Engineer: The surface this binder covers is a patch of a bacterial ferredoxin, made mostly of loops, with hydrophobic side chains lying among acidic ones. The binder is a helical minibinder of 94 residues.

The target sequence is MRGGDFEERSVGELRVRIDRTLCVGFGDCITEAPEAFVLDEGGTAVFVKPDAVERERLLRACDCCPVDAITVWNADGTQIVPAACEQVP

The starting design is SAARRRRVERRIRRALDYGGPREMRRIVEGYVRKGSVGYARIALRVLEEIMRDLHRELRKLRRSSSARKRELIAKAHMAGEMRVMLRKFIRANQ

How do they meet?

Analyst: Binder helix 3 lies against target F26 and D28, and the following loop reaches target D63, C65, P66 and D68. Helix 4 covers target T21, L22, V24, G42 and V67. All structures and outcomes here are computed, and none is confirmed by experiment.

Engineer: Each variant is compared with the running best, initially the starting design. What does the replacement I73L in binder helix 4 do?

Analyst: It is predicted to be harmless, with no gain, so isoleucine stays. Either side chain rests against target V67. Elsewhere, binder H55 loses its packing with target D28, as does binder H77 with target L22.

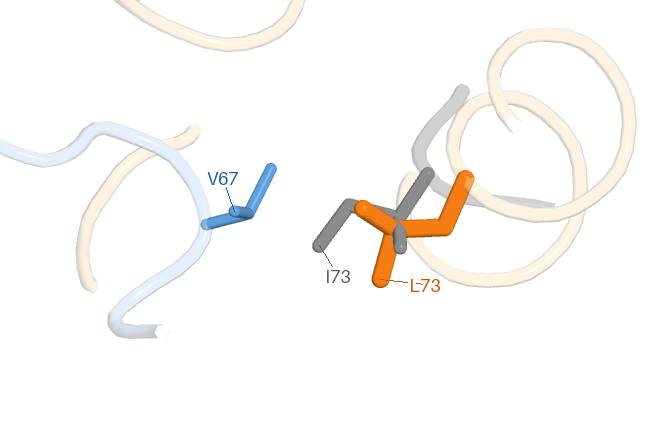
I73L beside target V67, with the old side chain gray, the new one orange and the target blue. In every panel, a dashed line is a polar contact in that particular model; the text counts only contacts that most of the models share.

Engineer: What about L58R, in helix 3?

Analyst: That is a predicted loss. Leucine lies against target F26, whereas arginine touches target V67, hydrogen-bonds to the P66 backbone and forms a salt bridge with D68, with the binder in a different pose. The new polar contacts apparently do not repay giving up the hydrophobic fit.

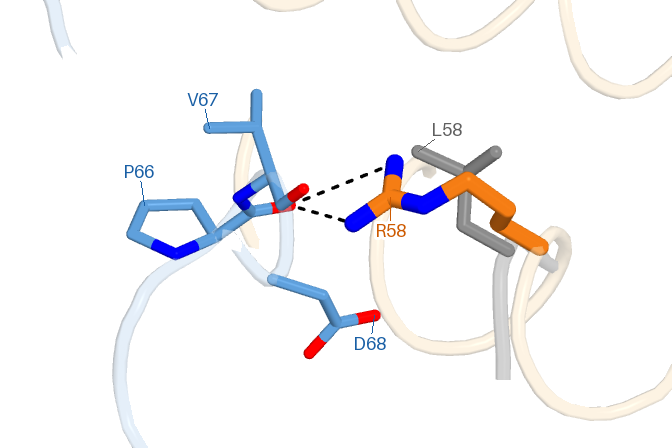
L58R with target P66, V67 and D68, the old binder laid onto the new pose.

Engineer: And R59V, next along that helix?

Analyst: The predicted effect is positive, and this variant becomes the running best. A salt bridge with target D28 gives way to contact with target P66, whose nonpolar ring plausibly suits a compact valine. Binder R62 also gains packing against target D68, while binder R83 loses its hydrogen bond to the target V24 backbone.

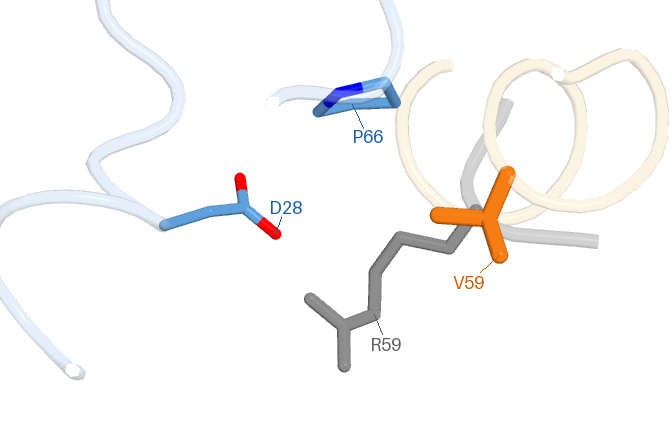
R59V with target D28 and P66.

Engineer: How does A76D in helix 4 fare?

Analyst: It is far inferior by the score. Alanine sits against target V24, but the aspartate variant cannot be placed reliably, so its contacts are unknown. A likely cause is the cost of stripping water from a charge and pressing it against a hydrophobic side chain.

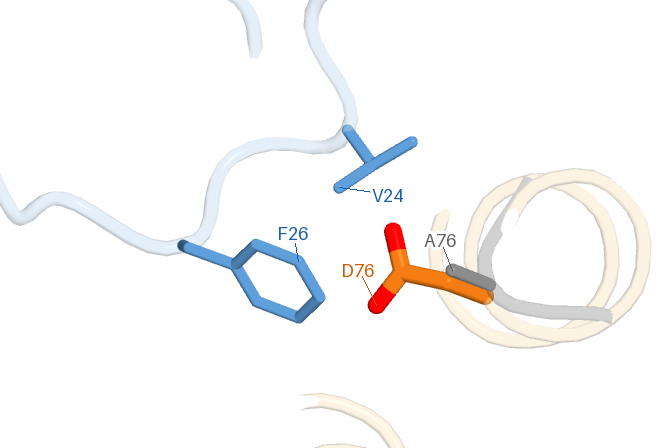
A76D with target V24 and F26, the variant laid onto the earlier design's pose.

Engineer: What happens with R62V, in the loop after helix 3?

Analyst: It is predicted to weaken binding. Arginine forms salt bridges with target D63 and D68, hydrogen-bonds to the backbone of D63 and C65, and lies along C65, P66 and D68. Valine, short and nonpolar, keeps only the P66 contact. Binder K69 picks up a salt bridge with target D68, seemingly a poor substitute, and binder R83 loses a hydrogen bond to the target G25 backbone.

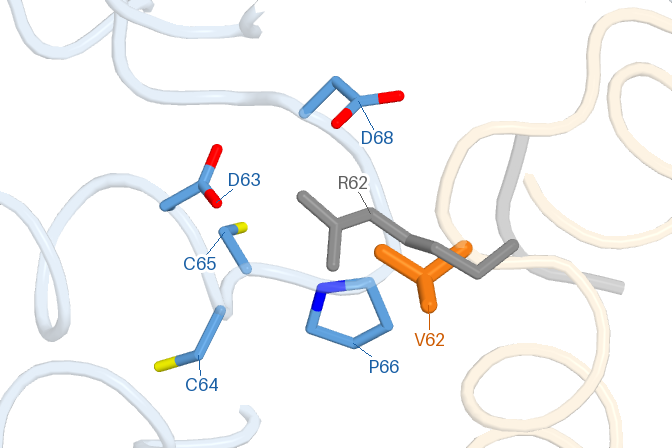
R62V with target D63, C64, C65, P66 and D68.

Engineer: And R91K, near the end of helix 4?

Analyst: The predicted effect is neutral, and arginine stays. Neither side chain holds a consistent contact with the target in this comparison, and the positive charge is preserved, which may explain the indifference.

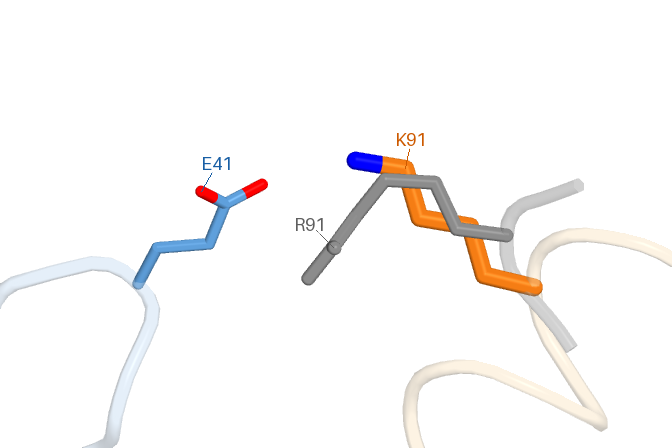
R91K with target E41.

Engineer: What comes of M51L in helix 3?

Analyst: This replacement is predicted to be harmful. Methionine rests against target F26, which leucine only grazes, and binder R62 loses its packing with target D68. Both residues are hydrophobic, but the longer, more flexible methionine probably reaches the aromatic ring more easily.

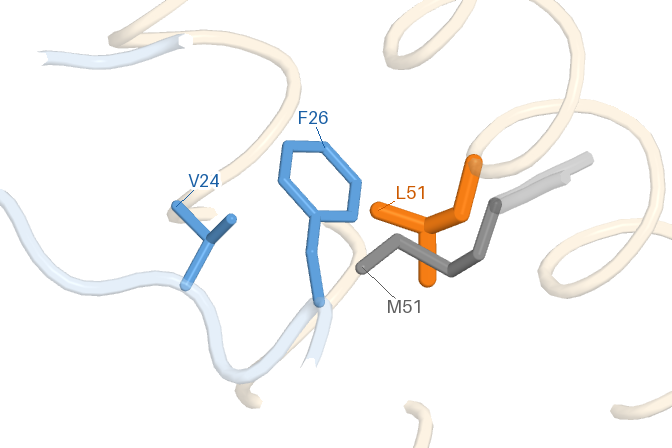
M51L with target V24 and F26.

Engineer: What does I73L do in the design carrying V59?

Analyst: Here it is a predicted gain, and L73 joins the running best. Leucine meets target V67 just as isoleucine does, so the contacts do not explain the improvement. The same replacement is neutral in the starting design, suggesting that its value depends on the surrounding sequence.

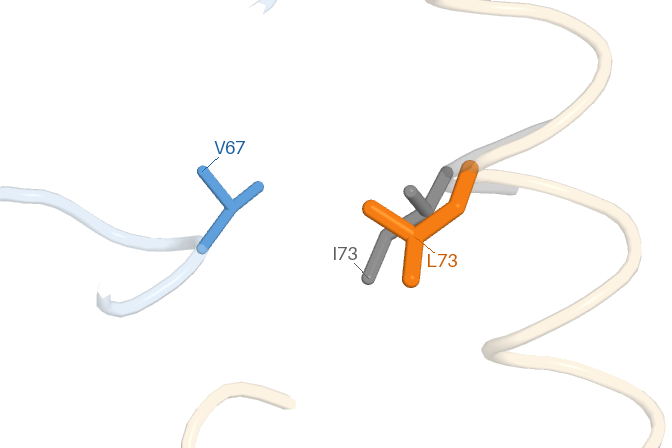
I73L with target V67.

Engineer: How about R62H in the loop?

Analyst: The predicted effect is negative. Histidine touches target C64, C65 and P66 and hydrogen-bonds to D68 and the C65 backbone, but lacks arginine's salt bridges. Neighbouring binder R63 gains contacts with target D68, P82 and the D63 backbone, while binder R83 lets go of target G25. A shorter, mostly uncharged side chain seems a poorer match for this acidic site.

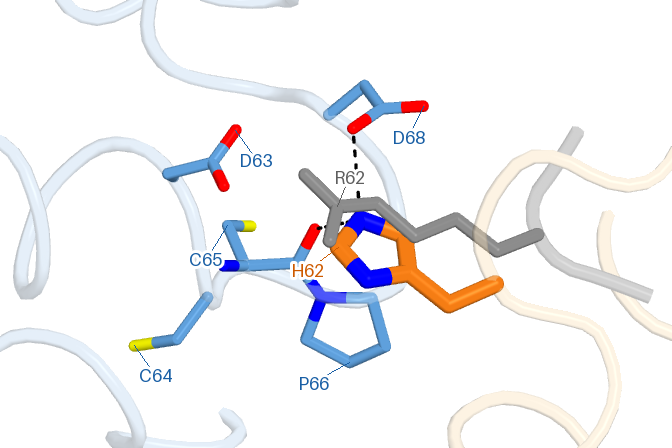
R62H with target D63, C64, C65, P66 and D68.

Engineer: And G80N, in helix 4?

Analyst: It is predicted to strengthen binding and is carried forward with V59 and L73. Glycine hardly reaches target V24. Asparagine lies against it and hydrogen-bonds to the backbone of target V24 and G43. Loops often leave backbone groups available, and a small polar side chain appears to fill the gap and engage them.

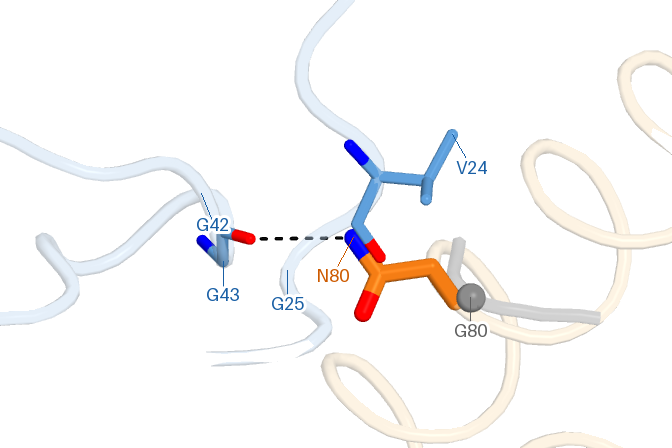
G80N with target V24, G25, G42 and G43.

Engineer: What does the loop replacement R62F give?

Analyst: A large predicted loss. Phenylalanine lies against target C65 and P66, but its ring cannot supply arginine's hydrogen bonds or salt bridges. Binder R63 moves in on target D63 and D68 without rescuing the variant. Bulk alone seems insufficient at this position.

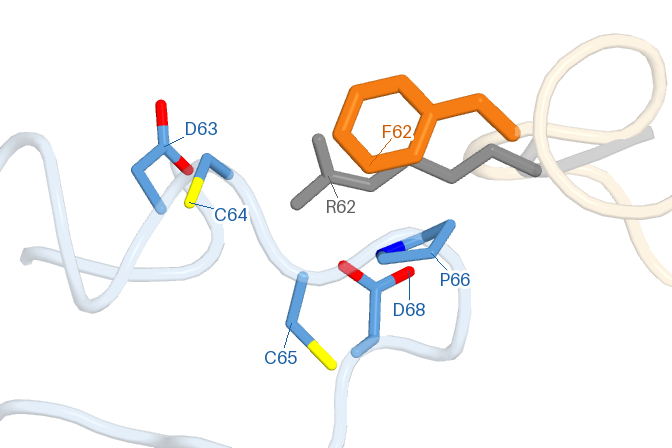
R62F with target D63, C64, C65, P66 and D68.

Engineer: What about R83K in helix 4?

Analyst: It is level by the score, so the running best keeps arginine. The hydrogen bond to the target G25 backbone disappears, and lysine finds no lasting partner. That bond therefore seems to contribute little.

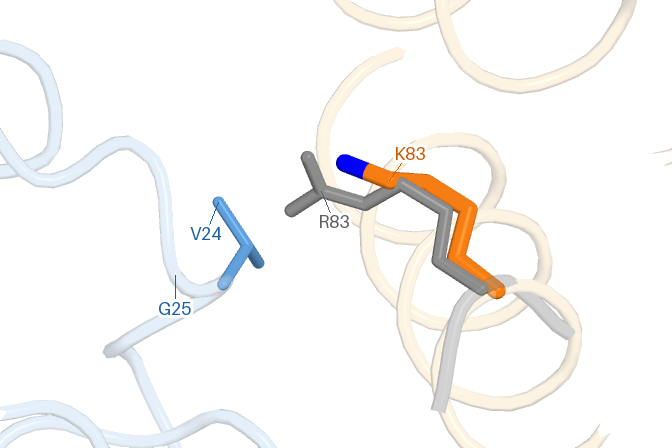
R83K with target V24 and G25.

Engineer: And A76I, in the same helix?

Analyst: That variant is inferior by the score. Isoleucine retains target V24 and adds F26, but the pose shifts. Binder L58 slides from target F26 to P66, and binder H55 and R62 lose packing with target D28 and D68, respectively. Together with the aspartate result, this suggests a tight spot suited to a small nonpolar residue.

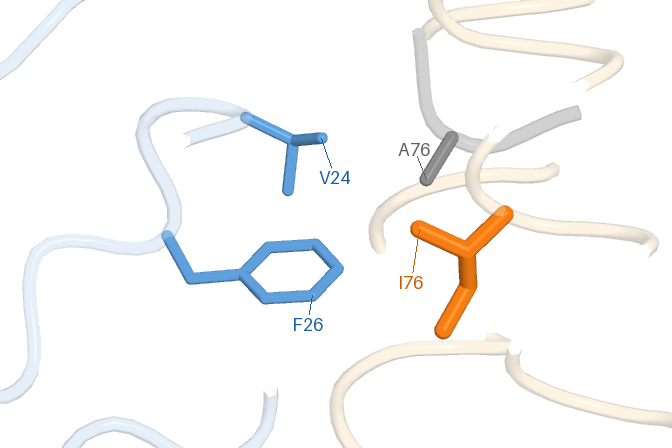
A76I with target V24 and F26.

Engineer: How does R62H fare now that N80 is present?

Analyst: It is predicted to weaken binding greatly. Histidine again touches target C65 and P66 and hydrogen-bonds to D68 and the C65 backbone, while binder R63 pairs with target D63. As with valine and phenylalanine, position 62 no longer bridges target D63 and D68, the likely common cost. The contacts do not clearly explain why the drop is steeper this time.

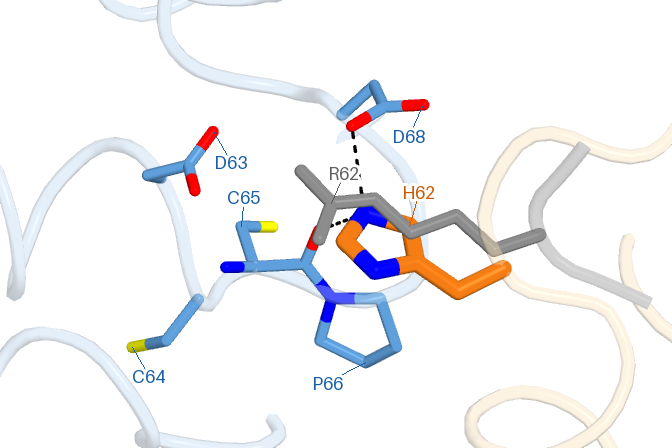
R62H with target D63, C64, C65, P66 and D68.

Engineer: What does E29R in helix 2 do?

Analyst: The charge reversal is predicted to be harmless, and it is not kept. Neither residue engages the target consistently. Elsewhere, binder L58 gains target V67, while binder M51 loses target V24 and binder V84 loses target G42, with little net effect.

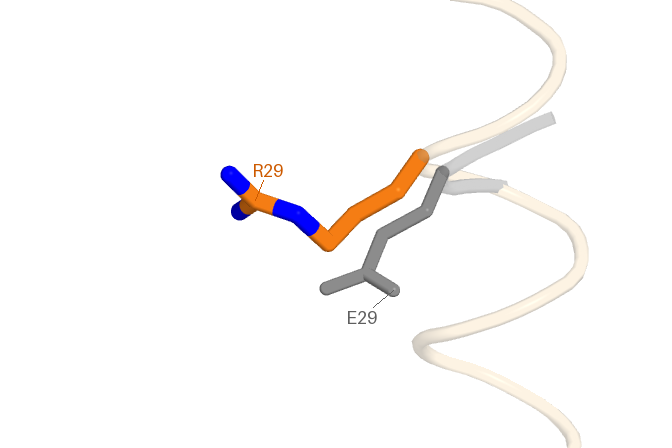
E29R, with no target residue close enough to be drawn.

Engineer: And L58Y, in helix 3?

Analyst: The predicted effect is strongly negative. Tyrosine keeps target F26 and adds P66 and V67, and binder A76 also reaches F26. However, binder R62 loses its salt bridge with target D63 and its packing against P66 and D68. The larger ring may crowd that arginine, so extra contact need not mean a better fit.

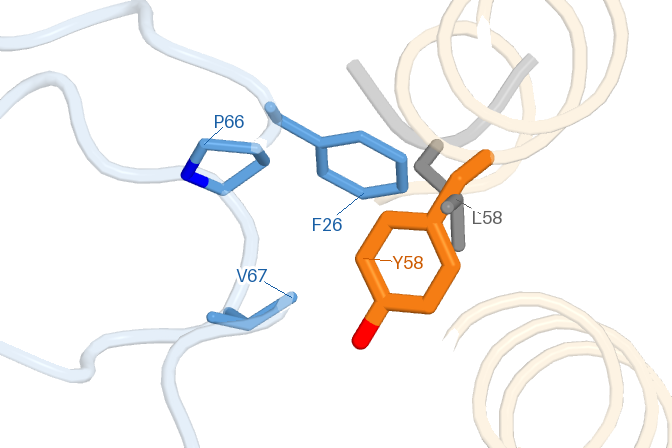
L58Y with target F26, P66 and V67.

Engineer: What about H55R, a turn earlier?

Analyst: There is no appreciable predicted change, and histidine stays. Histidine touches target F26 and D28 and hydrogen-bonds to the latter. Arginine keeps F26 and forms a salt bridge with D28. Either seems able to cover the ring while offering the acid a polar partner.

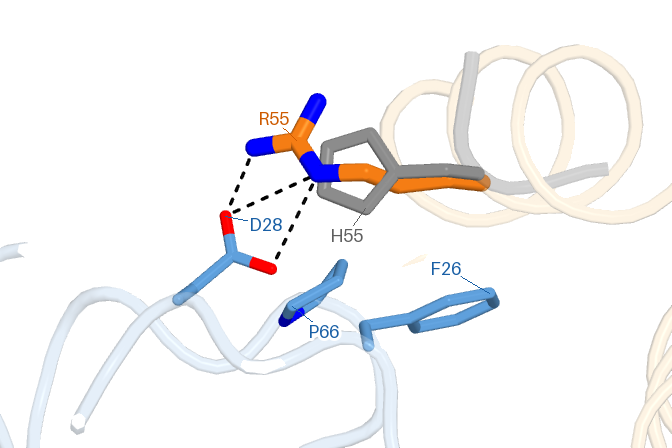
H55R with target F26, D28 and P66.

Engineer: How does N80T in helix 4 compare?

Analyst: It is about equal by the score, so asparagine remains. Threonine preserves the hydrogen bond to the target V24 backbone and touches G43 without bonding to it, while binder R83 loses its bond to target G25. The shared V24 bond may be what matters at position 80.

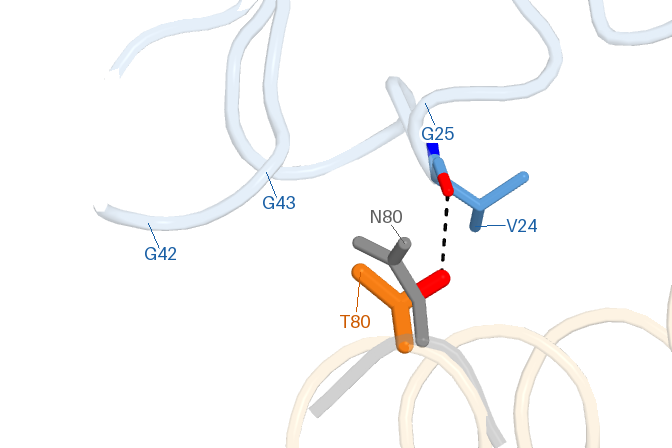
N80T with target V24, G25, G42 and G43.

Engineer: And L58D, in helix 3?

Analyst: It is predicted to be very harmful. Aspartate still touches target F26 and adds P66, but puts a negative charge on nonpolar surface near target acids, which is probably costly. Binder K69 gains a hydrogen bond to the target P66 backbone, while binder M51 loses target V24 and binder R83 loses target G25.

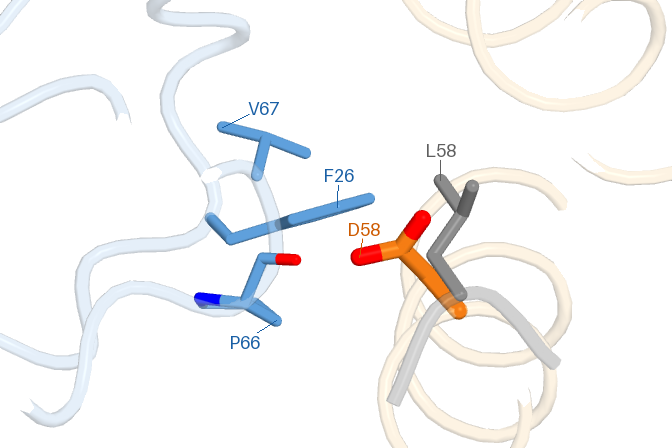
L58D with target F26, P66 and V67.

Engineer: Which design is best overall?

Analyst: The one carrying R59V, I73L and G80N. It is far superior to the start by the score, and its interface is predicted with confidence.

Its sequence is SAARRRRVERRIRRALDYGGPREMRRIVEGYVRKGSVGYARIALRVLEEIMRDLHRELVKLRRSSSARKRELLAKAHMANEMRVMLRKFIRANQ

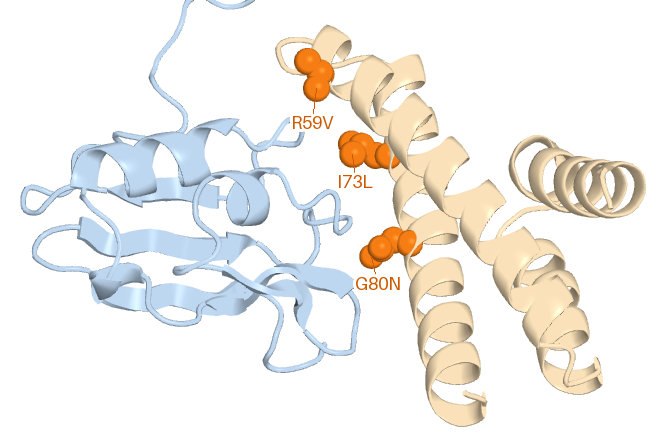
The final complex, with the target pale blue, the binder pale orange and the side chains that differ from the start as orange spheres.

Engineer: So what does this target want from a binder?

Analyst: The predictions favor well-sized nonpolar side chains over its hydrophobic loop residues: binder M51 and L58 on target F26, V59 on target P66, L73 on target V67, and little A76 on target V24. They also favor arginine at binder position 62, spanning target D63 and D68, and asparagine or threonine at 80 to bond with the target V24 backbone. Histidine or arginine serves at binder position 55, while 29, 83 and 91 tolerate the replacements tried.

They disfavor charge or extra bulk at binder positions 58 and 76, the shorter leucine at 51, and valine, histidine or phenylalanine at 62, even when neighbouring residues pick up new contacts.